The target was a DUF1801 domain-containing protein from a Chloroflexota bacterium.

Target sequence: MADPQQLAQVFLDLRAILQKYGTKLGVSVDKSDQYVLQPPDVPELHKMGFFAGLQVRKNYVSFHLAPVYVDPTLLEEISPTLKKRMQGKSCFNFAKVDAALFAEMDELTARSLERFSRQRP

Starting minibinder: SIEEKADKLQALMEAYEDLFEGLYGESYDDDEPIPPSSANPELLALQKQIDVVMAEVWAYVMSQ

Modelled complex:
Amino acid sequence: MADPQQLAQVFLDLRAILQKYGTKLGVSVDKSDQYVLQPPDVPELHKMGFFAGLQVRKNYVSFHLAPVYVDPTLLEEISPTLKKRMQGKSCFNFAKVDAALFAEMDELTARSLERFSRQRP
Amino acid sequence: SIEEKADKLQALMEAYEDLFEGLYGESYDDDEPIPPSSANPELLALQKQIDVVMAEVWAYVMSQ
């Protein structure tokens, strides 16, 4: 069983990573247990258009990062430890605060935004 | 119907997340590997449906 206080802290730490982009990308969900960023210039996809999203689950926090699904080469340099946190093709699950893994998520998110923005027509 | 695809994607992703949590969530442990979608036929089927719809939605997003 995950510690509810640690899950809340995991969420807050990861939310701080995503908040850096909230004024640029727009925030579609900002709740105590969910935080979702919109992709650039896609207002008609408000329910499903997302760049990244966090959701608190019962025993873990999920971090969804849509660009890595479309361009898996973004995953080539992540640590084996972070790769083991992946659920499916674009989600990373965490139950404990891990500063090193969160720093990797921060860098991956930054690379994903840069690549996502550059690929816009 | 990009709105219909977006709604379907959301529903499929929620179904995947609910099924994953039902199968593995009670014993979830950061120190254990997360099972791949291929470890469970229902998760794999959901992942395949997500793959199709996500590719369509994301291609639309990237083309804007």

All structures and effects on binding were computed with a model, not measured.

Round 1 combined D7->W, F20->T and Y28->S in the binder. D7 had no stable contact, F20 lay against target Y60 and Q87, and loop residue Y28 lay against target Y60, N93 and A95, hydrogen-bonding to the N93 backbone. Predicted affinity fell. The pose shifted, T20 retained only Q87, and neither W7 nor S28 engaged the target. Losing the aromatic rings around target Y60 was a likely cause, although no replacement was isolated.

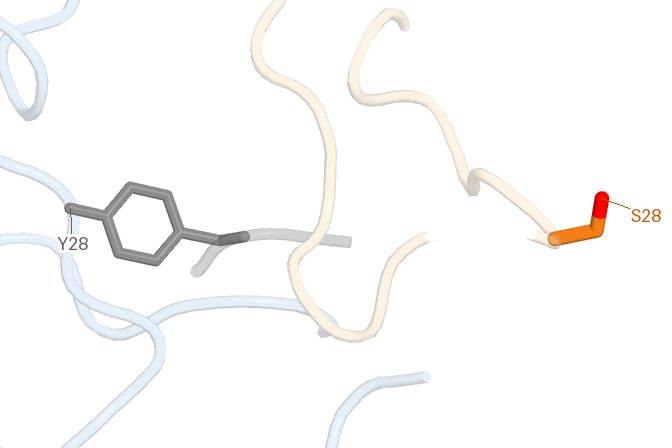
Y28->S, with the old binder overlaid on the new pose and no target residue near enough to draw; close-ups show old side chains in gray, new ones in orange and target residues in blue. In every panel, a dashed line is a polar contact in that particular model; the text counts only contacts that most of the models share.

Round 2 made Q47->V in the binder's second helix, where glutamine rested on target K89. Predicted affinity held steady. Valine only grazed target Y69 and K89, while salt bridges appeared elsewhere. The glutamine contact was probably minor or compensated.

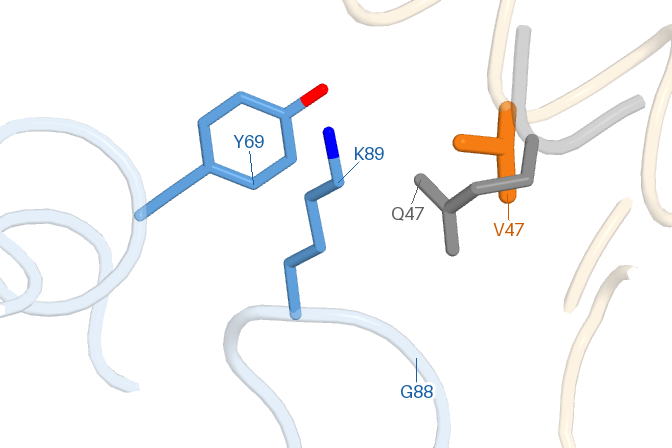
Q47->V with target Y69, G88 and K89.

In round 3, L9->T replaced a first-helix leucine that just reached target M48. The replacement was predicted to leave binding much as it was. Threonine made equally marginal contact, suggesting that little depended on this side chain in the starting design.

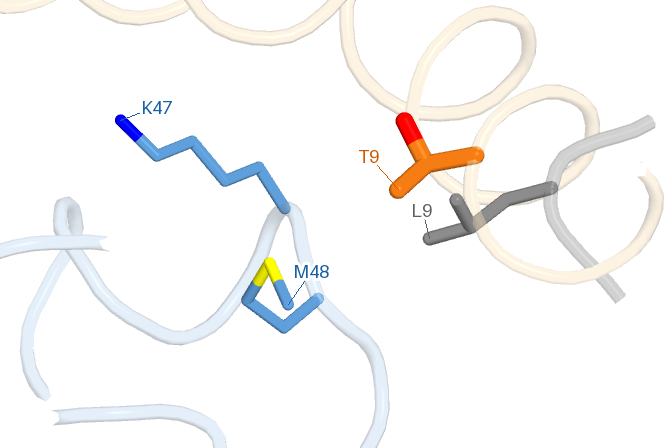
L9->T with target K47 and M48.

Round 4 introduced M13->V at a first-helix position that packed against target F50. Predicted affinity hardly moved. The shorter valine lost F50 and only brushed target H64, while binder E3 gained a salt bridge to target K47, possibly offsetting the loss.

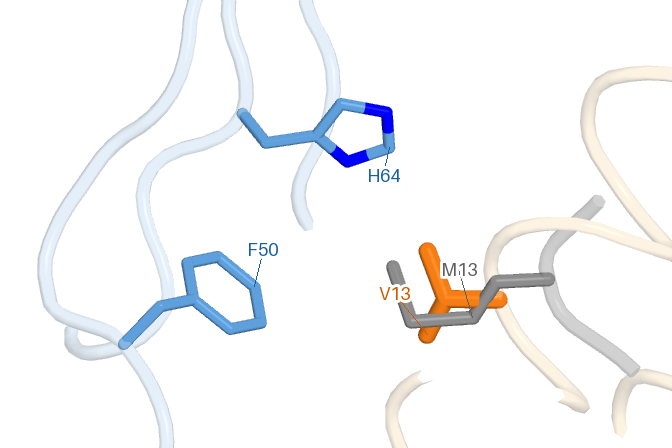
M13->V with target F50 and H64.

D18->R, in round 5, reversed the charge of a first-helix residue paired with target R57. The predicted effect on binding was negligible. Arginine found no lasting partner, so the salt bridge appeared dispensable, perhaps because binder E21 also paired with R57.

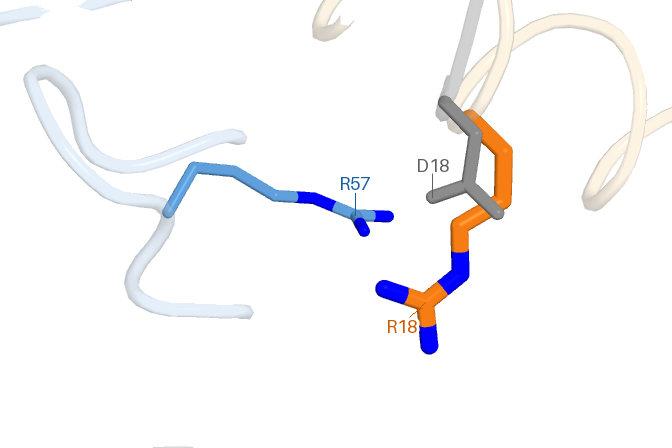
D18->R with target R57.

Round 6 combined D18->P, Y28->E, D30->H and V57->I. Binder D18 and Y28 made the contacts already described, and V57 had no regular partner. Loop residue D30 formed a salt bridge with target R85, lay against F94 and A95, and hydrogen-bonded to the A95 and K96 backbone. The set was predicted to impair binding severely. The model could not place the binder reliably, leaving no contacts to interpret. Proline may have disrupted the first helix, and the loop replacements may have removed anchors.

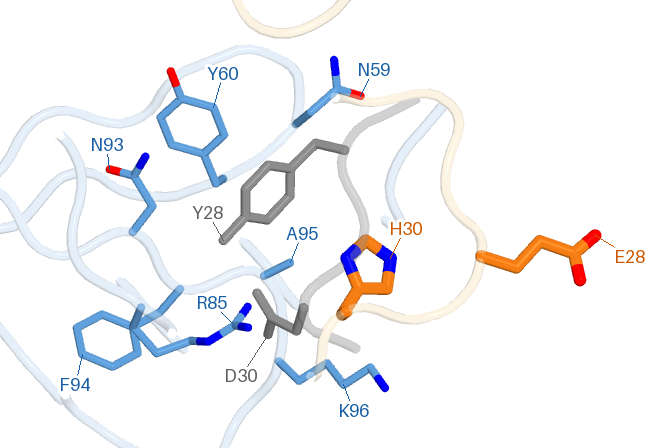
D30->H and Y28->E with target residues including Y60, R85, N93, A95 and K96.

Round 7 made D30->Y alone, at the same binder aspartate linking target R85, A95 and K96. Predicted affinity dropped. Tyrosine packed against target R85, F94, A95 and K96 and kept a backbone hydrogen bond to R85, but lost the salt bridge and the bonds to the A95 and K96 backbone. A small carboxylate evidently suited this basic site better than a ring.

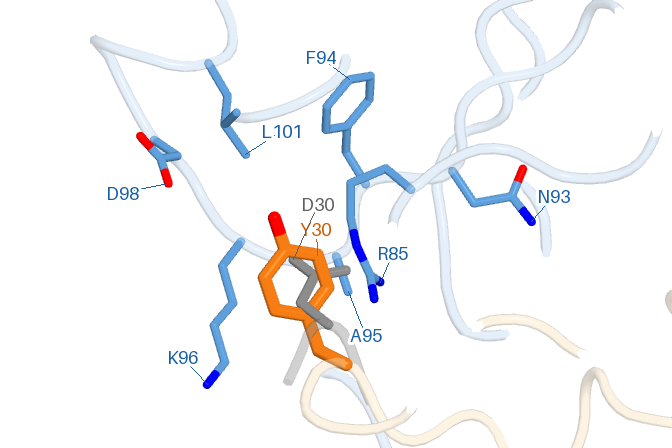
D30->Y with target residues including R85, F94, A95 and K96.

Round 8 brought together M13->I, E21->V, D30->G and I34->V. Besides the contacts of binder M13 and D30, first-helix E21 paired with target R57, rested on Y60 and bonded to the K58 backbone, while loop residue I34 covered target R85, M86, Q87 and N93. Predicted affinity fell sharply. No dependable pose emerged. Removing the carboxylates at binder positions 21 and 30 together was a plausible but unconfirmed cause.

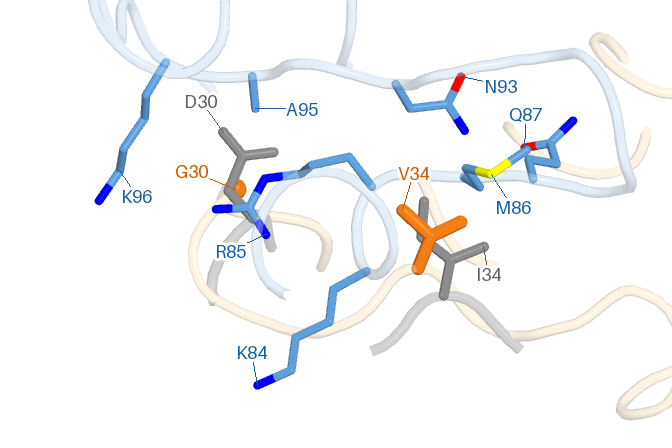
I34->V and D30->G with target residues including R85, M86, Q87, A95 and K96.

In round 9, S63->R altered a residue near the binder's C-terminus that had no consistent contact. Predicted affinity was essentially unchanged. Arginine also failed to engage the target, probably because the position lay outside the interface.

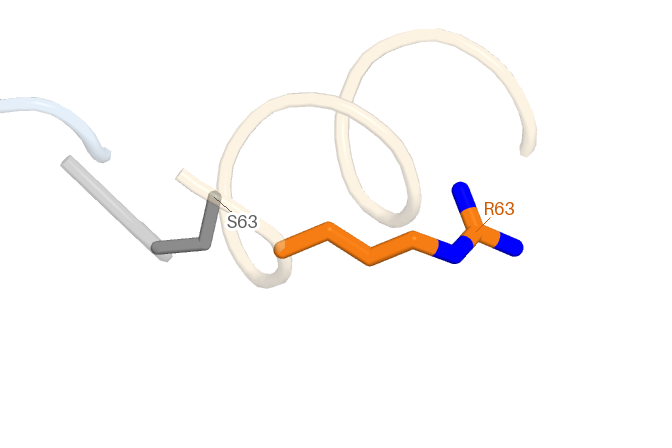
S63->R, with the old binder overlaid on the new pose and no target residue near enough to draw.

Round 10 made Y60->W in the binder's second helix, where tyrosine had no stable contact. This was predicted to improve binding greatly, and the variant replaced the starting design as the parent. Tryptophan packed against target V42 and E44, and binder D30 gained contact with target K96. The larger ring probably reached surface that tyrosine had left uncovered, extending the interface.

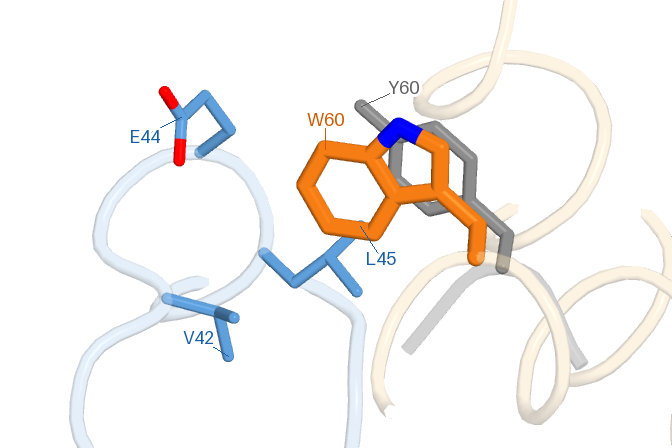
Y60->W with target V42, E44 and L45.

Round 11 combined D31->N, I50->M and V61->A. Binder loop residue D31 paired with target K96; in the second helix, I50 rested on target Y69, and V61 touched target F116 and bonded through its backbone to R120. Predicted affinity declined steeply. N31 scarcely reached K96, M50 added a backbone hydrogen bond to Y69, and A61 lay against target P43 and E44. Binder W58 lost target F116, and W60 exchanged target E44 for P43. Less favorable seating of the helix end may have contributed, but no single replacement could be blamed.

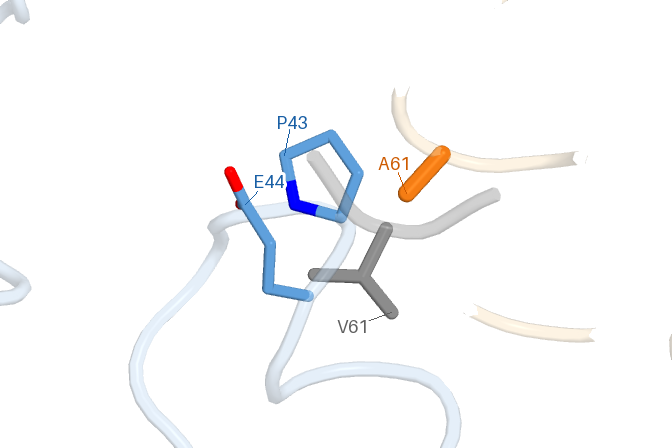
V61->A with target P43 and E44, the old binder overlaid on the new pose.

Round 12 made I34->V, I50->M and W58->K. In the parent, I34 covered target R85, M86 and Q87, I50 touched Y69, and second-helix W58 lay against A66, V70 and F116. Predicted affinity rose, and this variant became the parent. V34 kept its packing and added a main-chain hydrogen bond with target K84. The M50 backbone bonded to Y69, and binder K58 both touched V70 and bonded to its backbone. These bonds may have outweighed the lost aromatic packing, although V34 and M50 had each also appeared in an unfavorable set.

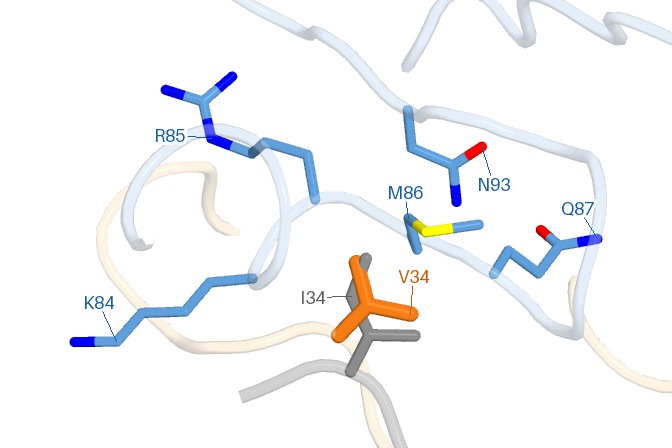
I34->V with target K84, R85, M86, Q87 and N93.

Round 13 combined D31->N, V34->D, V57->I and V61->A. Binder D31 paired with target K96, V34 lay along K84 to Q87, V57 touched K47, and V61 touched P43 and E44. The set was predicted to improve binding and was carried forward as the parent. D34 kept the K84 backbone bond and added a salt bridge to target R85 and a hydrogen bond to N93, while binder D30 moved its salt bridge from R85 to K96. N31 hydrogen-bonded to K96, I57 grazed E44 and K47, and A61 retained E44. Better charge pairing in the loop was a likely explanation, and could account for N31 and A61 being tolerated here despite round 11.

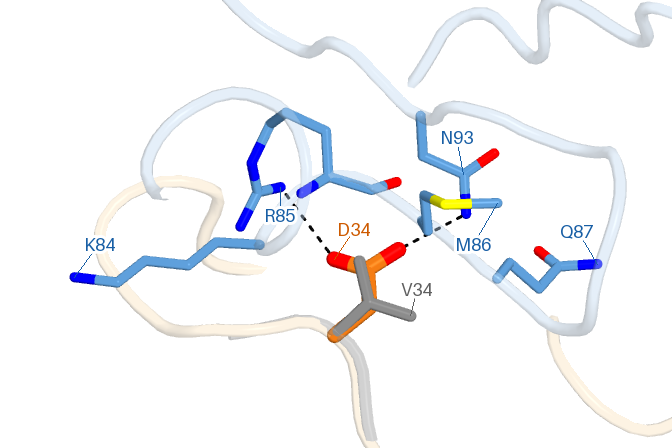
V34->D with target K84, R85, M86, Q87 and N93.

Round 14 introduced I2->L, L9->N, E17->L and K58->R. In the first helix, I2 rested on target K47, L9 on M48, and E17 hydrogen-bonded to H64 and Q87; binder K58 contacted target V70. A large fall in affinity was predicted. L2 and N9 hardly touched their partners, R58 bonded to the backbone of target Y69 and V70, and L17 merely packed against target C91. Loss of the glutamate's hydrogen bonds was a plausible cause, possibly compounded by looser packing along the helix.

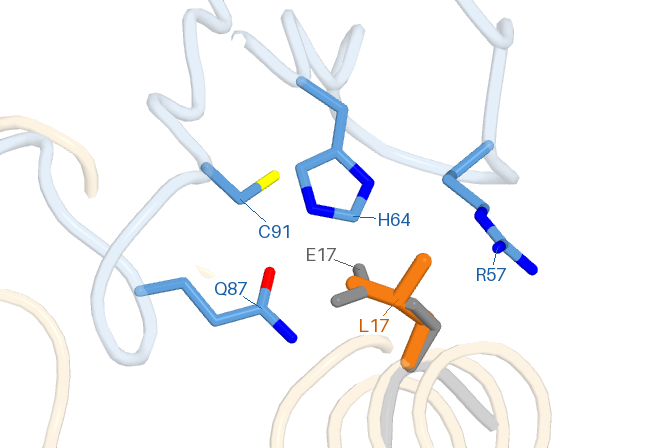
E17->L with target R57, H64, Q87 and C91.

Round 15 made E32->K, D34->V and K58->W. The binder's E32 backbone bonded to target R85, D34 engaged K84, R85, M86 and N93, and binder K58 bonded to the target V70 backbone. The combination was predicted to impair binding strongly. K32 only skimmed K84, V34 lost the R85 salt bridge and N93 hydrogen bond, and W58 packed against target E44 and V70 without the backbone bond. Because valine and tryptophan had both served in earlier parents, the cost may have come from the combination, which made the loop less acidic beside a basic surface.

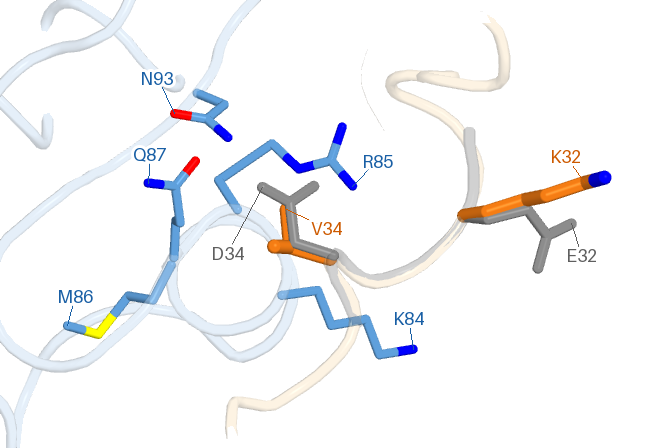
D34->V and E32->K with target K84, R85, M86, Q87 and N93.

In round 16, E21->D shortened the binder side chain that contacted target R57, K58 and Y60. Predicted affinity stayed level, and the parent was retained. Aspartate lost R57 and K58 but kept its packing against Y60 and added a hydrogen bond to it, which may have compensated.

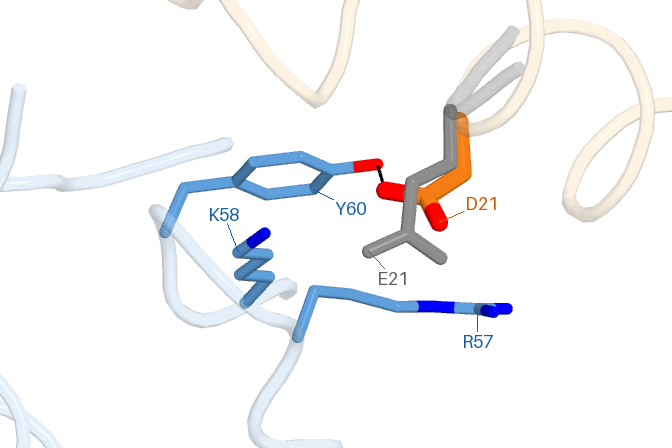
E21->D with target R57, K58 and Y60.

The best design came from round 13, with predicted affinity far above the start and a confidently modelled interface. It carried D31->N, I34->D, I50->M, V57->I, W58->K, Y60->W and V61->A.

Final minibinder: SIEEKADKLQALMEAYEDLFEGLYGESYDDNEPDPPSSANPELLALQKQMDVVMAEIKAWAMSQ

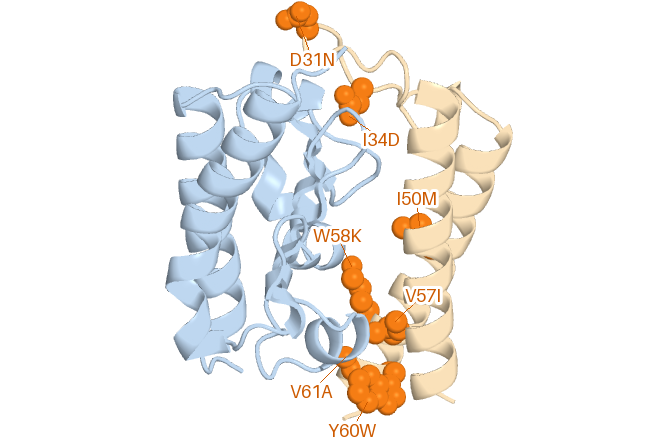
The final complex, with the target in pale blue, the binder in pale orange and side chains that differ from the start as orange spheres.

Overall, the predictions favored an acidic binder loop against target R85 and K96, and tryptophan at binder position 60, which finally lay against target P43 and K47. Single replacements supported W60 and D30. Evidence from combined replacements also favored aspartate at binder position 34, glutamate at 17 facing target H64 and Q87, and aromatic rings at 20 and 28 around target Y60. Binder M50 and K58, hydrogen-bonded to target Y69 and V70, belonged to the best design but were never tested alone. Binder positions 9, 13, 18, 47 and 63 each tolerated a single replacement in the starting design, and position 21 accepted either acid in the final one. The predictions argued against replacing D30 and, less directly, against shrinking the aromatics, placing proline in the first helix, making position 17 hydrophobic or adding positive charge to the loop.